# Nanobody variants against Protein ApaG

Target, Protein ApaG: MSKDNIDIDVKTQYLAAQSSPEQQQYVFAYTITITNNGSQPVQLLNREWRITDADTKVTRVAGDGVVGQQPQIAPGESFSYTSGTVLATPVGTMEGYYGMTAEDGEAYRVAIPSFRLAVPNILH

Starting nanobody, numbered sequentially along the chain: QLQLVESGGGLVQAGGSLRLSCTASGSTFNMGWFRQGPGKEREFVAVIDYDGSSTYYVDSVKGRFTISRDNAKNTLYLQMNSLKSEDTAVYYCAATGFSSPDYSYWGKGTRVTVSS

Predicted starting complex, target first:
């Protein structure tokens, strides 16, 4: 049985209308798609994020579930959600983990690969 | 200081319908409806992402309740059909801000009572 076949896809978007660059507030949306390519259902229990801005300041976020939910993801199915973050700089990175359980009740972590958040077209 | 104000609660007979509204005083990110029944803990009912593209429901309301939002009006809706007595609760509007996935902003609630 393989509980390591969890694929994570990330898409990001800069939200200019919600940002205030003069106040060093750069708002981004990130959309995570979690796909269970394994043979058993899994449940997402919690998440941990490490958010690093361009001045190397690290912010950590952790909590139960995502967007108010602890979804169970059946084999061959996906769960998608969108959340946001605010950076003090126009570029930064996010990385982290989801805490999961498999059908046998064993807890494990799934790594979220590091991804960049960047304001498009930063010139001069 | 984002403010969330619910409306649309009331007394309705089983099998009936109600539409709840929640108006935010400013821009929000994700939004949702939660409820607390008599003697119970607060539970999620439905959530919707910031642009309305994804929704999620607790199993007991699937097919009966529909969450939606109108971002031009900063307003969240819950259409509740085929109401049952177990749907009796105070319904709360909630929202996340732009910097956390946690629901930090809550309305005071609107009471829904479903009579048989």
């Amino acid at each position: 049985m393989s509980k390591d076949n969890i694929d994570i896809d990330v898409k990001t978007q800069y939200l200019a209308a919600q940002s205030s660059p003069e106040q060093q507030q750069y708002v981004f949306a990130y959309t995570i798609t979690i796909t269970n390519n394994g043979s058993q259902p899994v449940q997402l229990l919690n998440r941990e994020w490490r958010i690093t801005d361009a001045d190397t300041k690290v912010t950590r976020v952790a909590g139960d579930g995502v967007v108010g939910q602890q979804p169970q993801i059946a084999p061959g199915e996906s769960f998608s959600y969108t959340s946001g973050t605010v950076l003090a700089t126009p570029v930064g990175t996010m990385e982290g983990y989801y805490g999961m359980t498999a059908e046998d009740g064993e807890a494990y972590r799934v790594a979220i690969p590091s991804f960049r958040l960047a304001v498009p077209n930063i010139l001069h | 200081q984002l403010q969330l104000v619910e409306s649309g609660g009331g007394l309705v007979q089983a099998g009936g319908s109600l539409r709840l509204s929640c108006t935010a005083s400013g821009s929000t990110f994700n939004m949702g409806w939660f409820r607390q029944g008599p003697g119970k803990e607060r539970e999620f009912v439905a959530v919707i992402d910031y642009d309305g593209s994804s929704t999620y429901y607790v199993d007991s309301v699937k097919g009966r309740f529909t969450i939606s939002r109108d971002n031009a009006k900063n307003t969240l809706y819950l259409q509740m059909n085929s109401l049952k007595s177990e749907d009796t609760a105070v319904y709360y509007c909630a929202a996340t801000g732009f910097s956390s996935p946690d629901y930090s902003y809550w309305g005071k609630g609107t009471r829904v009572t479903v009579s048989s």

All structures and binding changes described here came from a model's prediction of each variant's interface, and none was measured.

## Step 1: tyrosine 56 to phenylalanine, aspartate 102 to proline

In the starting nanobody, the initial template, Tyr56 lay against target Gln69 and Asp102 formed a salt bridge with target Arg47. The two mutations weakened predicted binding. The model could not place the variant reliably, though proline has no charge to offer an arginine and may also have distorted the loop.

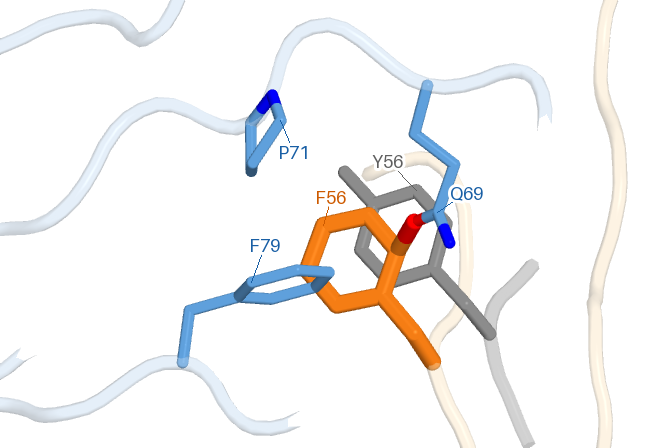
Tyrosine 56 (gray) to phenylalanine (orange), with target Gln69, Pro71 and Phe79 in blue. Here and below, any dashes link polar atoms that lie close in one sampled model; the text goes by what most predictions agree on, which may be fewer bonds.

## Step 2: phenylalanine 98 to arginine, serine 99 to arginine, aspartate 102 to threonine

Binder Phe98 rested on target Gln18 and Val27 and shared a main-chain hydrogen bond with target Thr85. Ser99 touched target Val86, and Asp102 made the salt bridge. After these mutations, the binder was predicted to bind more loosely. No dependable pose emerged, but adding two positive charges while removing an acid probably suited target Arg47 poorly.

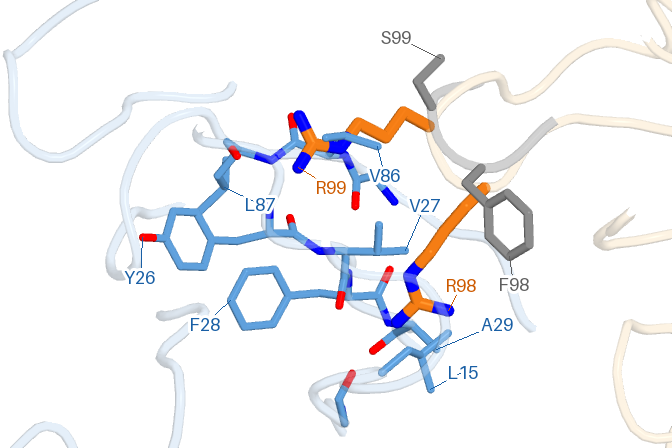
Phenylalanine 98 and serine 99 to arginine, overlaid on the template's pose near target Leu15, Val27 and Val86.

## Step 3: aspartate 49 to arginine, phenylalanine 98 to threonine

Binder Asp49 only grazed target Thr82, while Phe98 covered target Gln18 and Val27. Relative to the template, the mutations made the predicted interaction weaker. The geometry was uncertain, and either crowding by the arginine or loss of the aromatic ring could have been responsible.

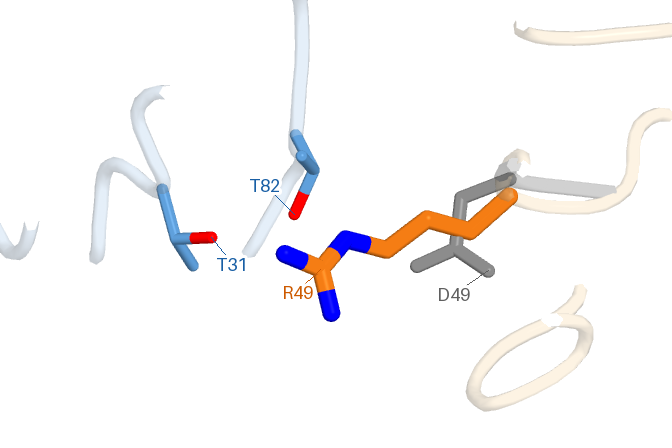
Aspartate 49 to arginine, overlaid on the template's pose near target Thr31 and Thr82.

## Step 4: phenylalanine 29 to valine, serine 54 to alanine, phenylalanine 98 to histidine

Binder Phe29 spread across target Leu15, Ala29 and Thr82 through Gly84. Ser54 had no regular partner, and Phe98 sat on target Gln18 and Val27. This combination reduced predicted binding and left the placement unresolved. Exchanging two phenyl rings for smaller groups probably removed useful hydrophobic surface.

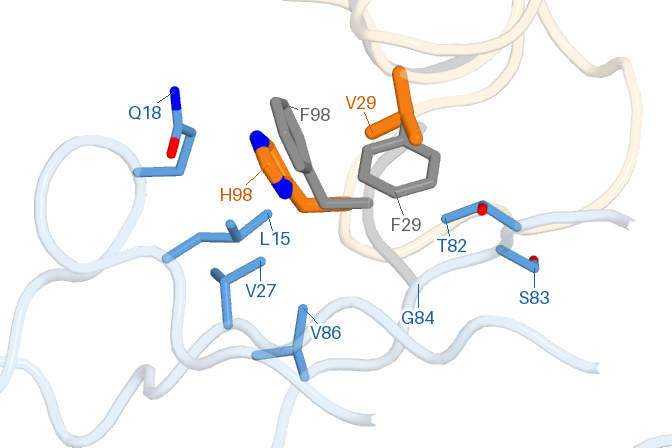
Phenylalanine 29 to valine and phenylalanine 98 to histidine, overlaid on the template's pose near target Leu15, Val27 and Ser83.

## Step 5: serine 99 to phenylalanine, aspartate 102 to tyrosine, tyrosine 103 to leucine

Binder Ser99 met target Val86, Asp102 paired with target Arg47, and Tyr103 lay over target Val67 and Gly68. With all three replaced, the binder was expected to hold less tightly. Its contacts could not be assigned, although the missing acid was one plausible cause.

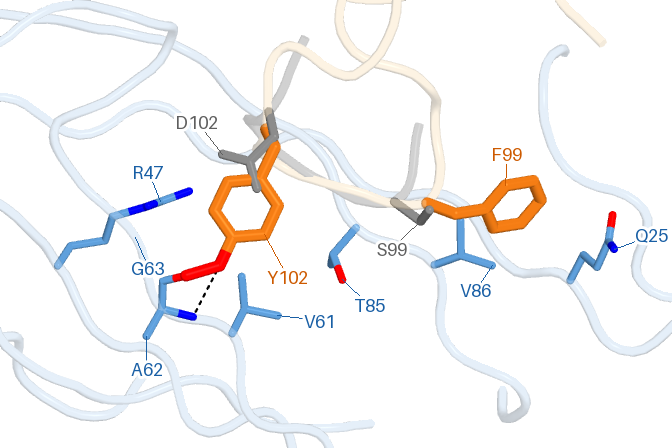
Aspartate 102 to tyrosine and serine 99 to phenylalanine, with target Arg47, Val61 and Val86.

## Step 6: phenylalanine 29 to histidine, valine 47 to leucine, tyrosine 56 to glutamine

Binder Phe29 occupied the patch around target Ala29, Val47 brushed target Val67 and Gln69, and Tyr56 leaned on that same glutamine. The modelled interaction came out weaker than the template's. There was no trustworthy pose, but a polar histidine may have been a poor match for the patch.

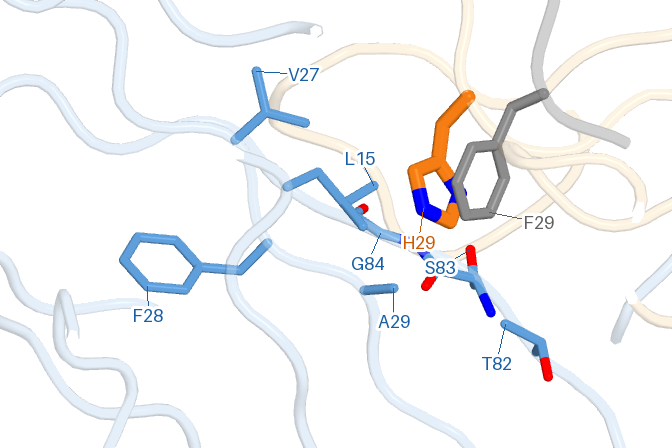
Phenylalanine 29 to histidine, with target Leu15, Ala29 and Ser83.

## Step 7: phenylalanine 29 to methionine, serine 54 to isoleucine

Binder Phe29 spanned target Leu15, Ala29 and Thr82 through Gly84, whereas Ser54 engaged nothing consistently. The pair greatly strengthened predicted binding, and this variant became the template.

Met29 kept only target Ala29 and Ser83, and binder Phe98 picked up target Leu15. Ile54 reached target Ser80 and Tyr81, extending the interface along that strand. This new packing probably helped, as may methionine's flexibility, but the two effects could not be separated.

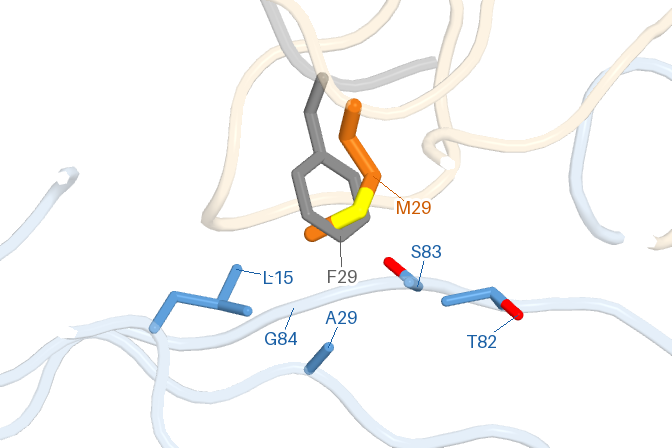
Phenylalanine 29 to methionine, with target Leu15, Ala29 and Ser83.

## Step 8: isoleucine 54 to threonine, phenylalanine 98 to asparagine, serine 100 to asparagine

Binder Ile54 lay along target Ser80 and Tyr81, Phe98 covered target Leu15, Gln18 and Val27, and Ser100 skimmed target Arg47, Ser83 and Gly84. After the mutations, the binder was expected to bind far more loosely. The model found no convincing arrangement, perhaps because two hydrophobic anchors had turned polar at once.

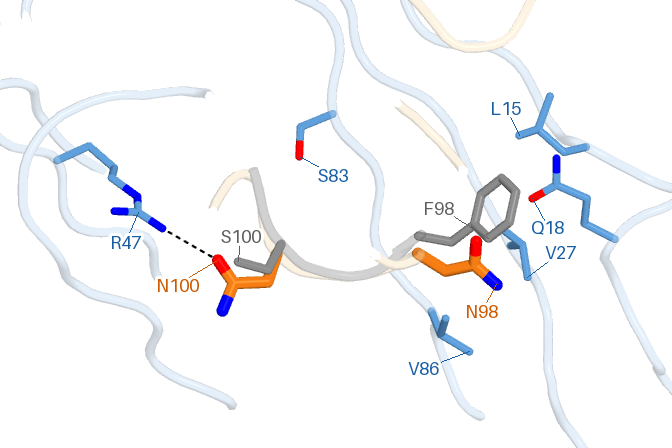
Phenylalanine 98 and serine 100 to asparagine, with target Leu15, Val27 and Arg47.

## Step 9: serine 27 to arginine, aspartate 49 to glutamate

Binder Ser27 just reached target Gln18, and in this template Asp49 hydrogen-bonded to target Thr82. The mutations made the predicted interaction much weaker. Arg27 stayed peripheral. Glu49 bonded to both the side chain and backbone of target Thr82 and touched target Tyr81, but binder Ile54 lost its packing. The longer acid may have gained its contacts at the isoleucine's expense.

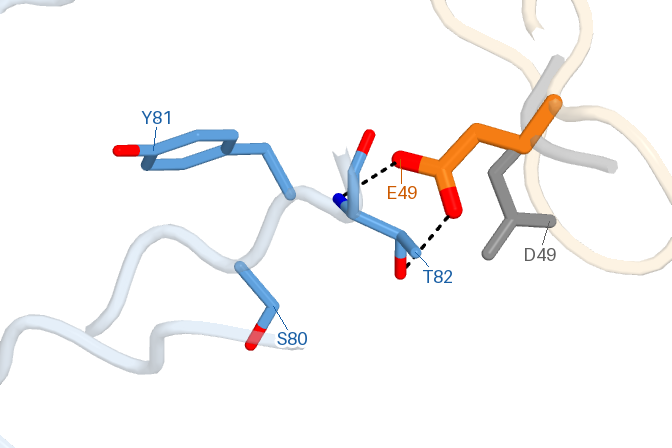
Aspartate 49 to glutamate, with target Ser80, Tyr81 and Thr82.

## Step 10: methionine 29 to phenylalanine, tyrosine 50 to serine, isoleucine 54 to methionine

Binder Tyr50 hydrogen-bonded to target Gln13 and covered target Leu15, Ala29 and Thr82. Met29 touched target Ala29 and Ser83, and Ile54 met target Ser80 and Tyr81. Changing all three sharply weakened predicted binding. The pose was ill defined, with the loss of tyrosine's broad ring a reasonable suspect.

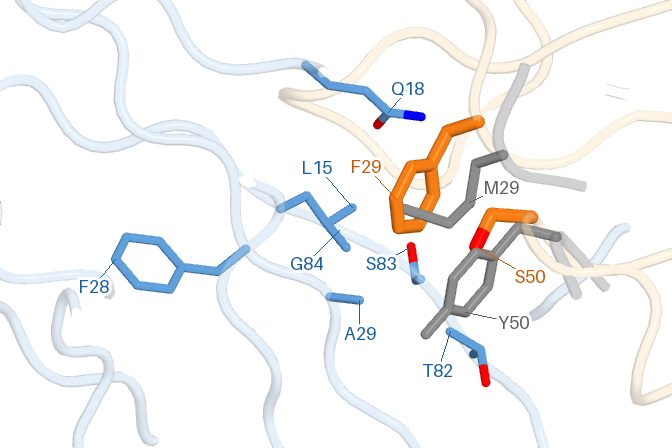
Methionine 29 to phenylalanine and tyrosine 50 to serine, with target Leu15, Ala29 and Thr82.

## Step 11: methionine 29 to phenylalanine, tyrosine 50 to tryptophan, tyrosine 103 to proline

Binder Met29 and Tyr50 converged on target Ala29, while Tyr103 covered target Val67 and Gly68. After these mutations, predicted binding was far looser. Phe29 regained most of its earlier contacts and Pro103 kept the tyrosine's partners. Trp50, however, touched only target Leu15, which binder Phe98 lost, and binder Tyr56 gave up a hydrogen bond to target Ser80. The bulkier rings may have disturbed a closely fitted cluster.

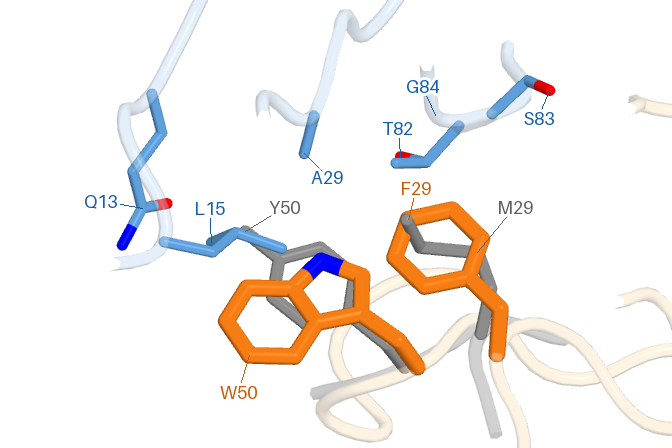
Methionine 29 to phenylalanine and tyrosine 50 to tryptophan, with target Gln13, Leu15 and Thr82.

## Step 12: aspartate 49 to serine, serine 100 to asparagine

Binder Asp49 bonded to target Thr82, and Ser100 sat lightly by target Arg47, Ser83 and Gly84. Compared with the template, the computed interaction was weaker. Ser49 scarcely reached the threonine, and Asn100 found no lasting partner. Serine was probably too short to preserve the hydrogen bond.

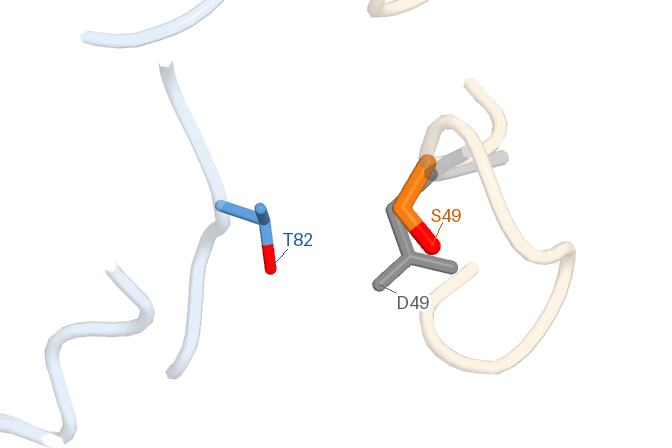
Aspartate 49 to serine, with target Thr82.

## Step 13: asparagine 30 to valine, tyrosine 50 to serine, tyrosine 103 to histidine

Binder Asn30 bonded to the backbone of target Thr82, Tyr50 spanned target Gln13, Leu15, Ala29 and Thr82, and Tyr103 lay on target Val67 and Gly68. The mutations lowered predicted binding.

The nanobody shifted, with Val30 resting against the threonine, Ser50 disengaged and His103 grazing target Arg47 and Ser83. Binder Thr96 and Pro101 gained contacts, while Phe44, Asp49 and Ile54 lost some. The new pose apparently could not make up for the missing hydrogen bonds and aromatic packing.

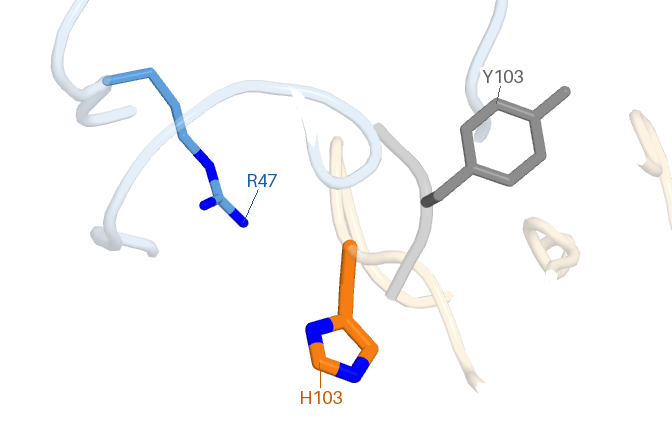
Tyrosine 103 to histidine near target Arg47, with the template overlaid on the new pose.

## Step 14: aspartate 49 to tyrosine, aspartate 102 to lysine, tyrosine 103 to phenylalanine

Binder Asp49 held target Thr82, Asp102 held target Arg47, and Tyr103 covered target Val67 and Gly68. Once they were mutated, the binder was predicted to bind less tightly. Phe103 kept the same partners, but Lys102 had none. Tyr49 spread over target Val67 and Ser80 through Thr82, bonding to the serine's backbone, and binder Ile54 came off that strand. Losing the salt bridge and the isoleucine's packing probably outweighed the gains.

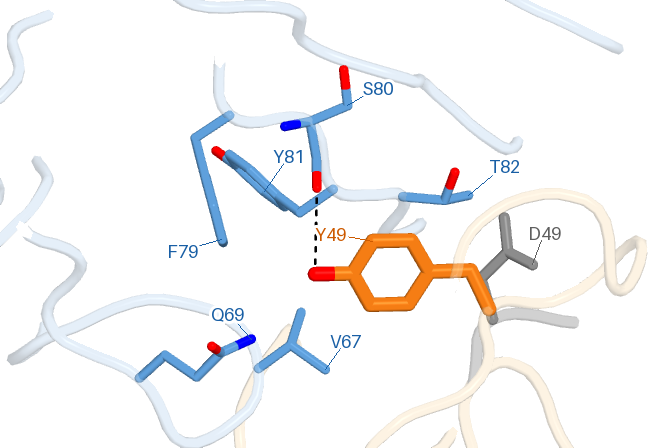
Aspartate 49 to tyrosine, with target Val67, Ser80, Tyr81 and Thr82.

## Step 15: valine 47 to asparagine, serine 100 to threonine

Both binder residues made only glancing contacts, Val47 with target Val67 and Gln69, and Ser100 with target Arg47, Ser83 and Gly84. Relative to the template, the mutations made the predicted interaction stronger, and both were carried forward. Asn47 settled against target Val67, and Thr100 hydrogen-bonded to target Arg47. Either could have helped by firming up a loose part of the interface.

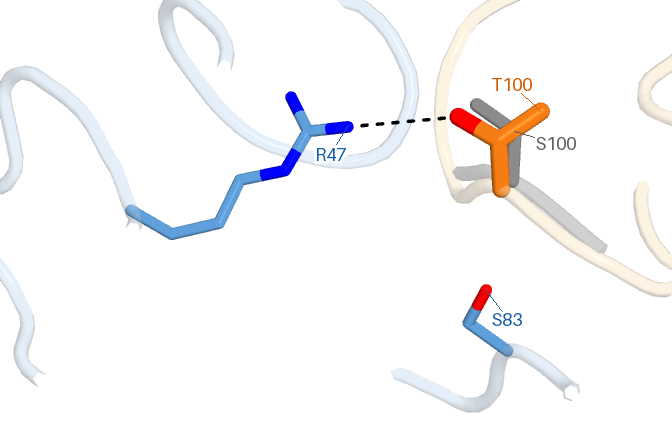
Serine 100 to threonine, with target Arg47 and Ser83.

## Step 16: aspartate 49 to isoleucine, tyrosine 56 to isoleucine, aspartate 102 to proline

Binder Tyr56 now touched target Gln69 and Phe79 and bonded to the backbone of target Ser80. The two aspartates still held target Thr82 and Arg47. The mutations greatly weakened predicted binding. No clear pose remained, plausibly because none of the new side chains could supply a hydrogen bond or a charge.

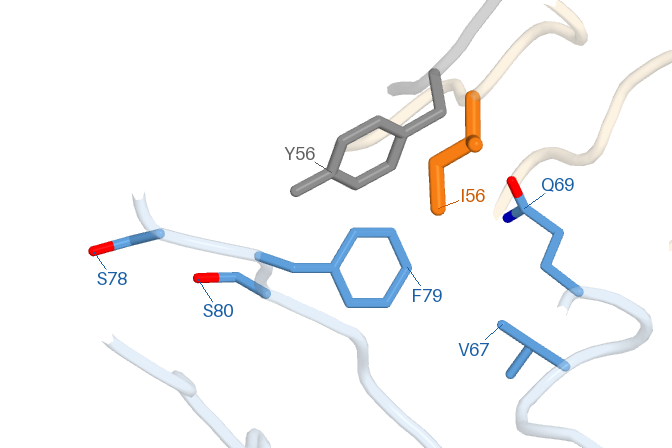
Tyrosine 56 to isoleucine, with target Gln69, Phe79 and Ser80.

## Step 17: methionine 29 to glycine, tyrosine 56 to asparagine

Binder Met29 sat on target Ala29 and Ser83, and Tyr56 engaged target Gln69, Phe79 and Ser80. After the mutations, the binder was predicted to bind more loosely. Asn56 kept all but the glutamine, while Gly29 lost its grip. Binder Ser99 gained target Thr85 and Val86, but Phe98 lost its main-chain bond and its packing with target Leu15 and Val27. Methionine may therefore have helped to seat Phe98.

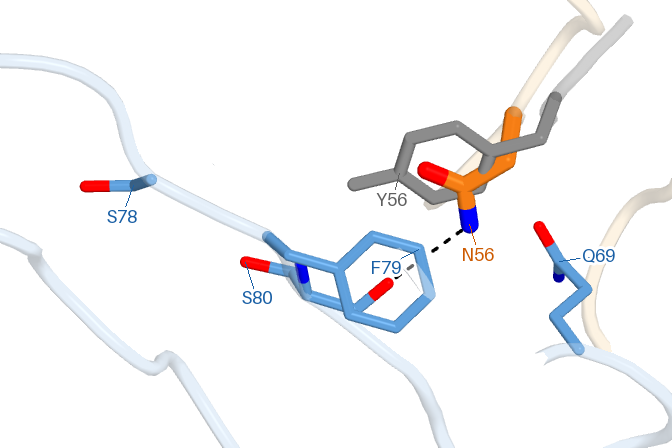
Tyrosine 56 to asparagine, with target Gln69, Phe79 and Ser80.

## Step 18: aspartate 49 to asparagine, threonine 100 to serine, tyrosine 103 to phenylalanine

Binder Asp49 bonded to target Thr82, Thr100 bonded to target Arg47, and Tyr103 covered target Val67 and Gly68. Together the mutations made the modelled interaction stronger, giving a new template.

Asn49 and Phe103 preserved their predecessors' contacts, suggesting that neither the charge nor the hydroxyl was needed. Ser100 gave up the bond to the arginine, while binder Asn47 gained one to the backbone of target Val67. That trade did not clearly explain the improvement.

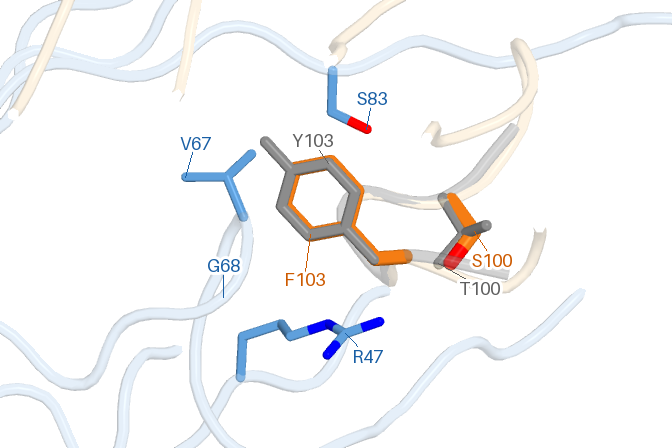
Threonine 100 to serine and tyrosine 103 to phenylalanine, with target Arg47, Val67, Gly68 and Ser83.

## Step 19: tyrosine 56 to histidine, aspartate 102 to leucine, phenylalanine 103 to tyrosine

Binder Tyr56 engaged target Phe79 and Ser80, Asp102 paired with target Arg47, and Phe103 lay over target Val67 and Gly68. These mutations weakened predicted binding. His56 kept both partners and added a hydrogen bond to target Gln69, and Tyr103 packed as before. Leu102 found no stable contact, pointing to the lost salt bridge as the likeliest cost.

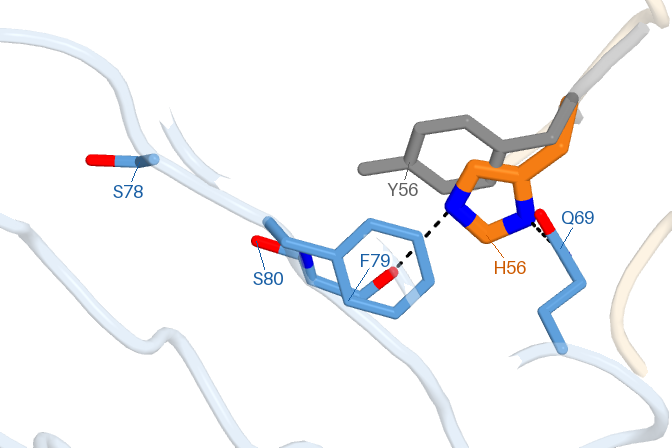
Tyrosine 56 to histidine, with target Gln69, Phe79 and Ser80.

## What ApaG wants from a binder

The strongest predicted binder came from step 18 and ranked far above the start, differing from it at Met29, Asn47, Asn49, Ile54 and Phe103.

Its sequence: QLQLVESGGGLVQAGGSLRLSCTASGSTMNMGWFRQGPGKEREFVANINYDGSITYYVDSVKGRFTISRDNAKNTLYLQMNSLKSEDTAVYYCAATGFSSPDFSYWGKGTRVTVSS

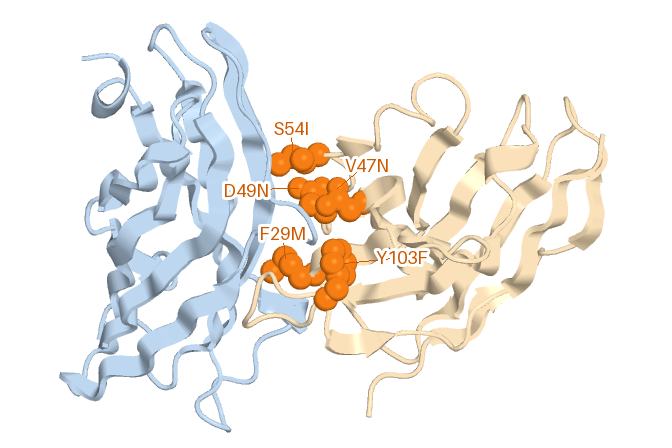
The whole final complex, with ApaG pale blue, the nanobody pale orange and side chains that differ from the start as orange spheres.

Every step changed several residues, so the preferences at individual positions are inferences. The predictions favored a hydrophobic cluster of binder Met29, Tyr50 and Phe98 over target Leu15, Val27 and Ala29. Along the target strand from Phe79 to Thr85, they favored a nonpolar Ile54 together with hydrogen bonds from binder Asn30, Tyr56, the Phe98 backbone and a medium-sized polar residue, asparagine or aspartate, at 49. Around target Val67 and Gly68, they favored asparagine at binder position 47 and an aromatic ring at 103, with Asp102 alongside to pair with target Arg47. Serine and threonine were both accommodated at binder position 100.

The predictions went against every variant that replaced binder Tyr50, Tyr56, Phe98 or Asp102. They also went against larger residues at 49, even those that made extra contacts, possibly because these displaced Ile54 from the strand.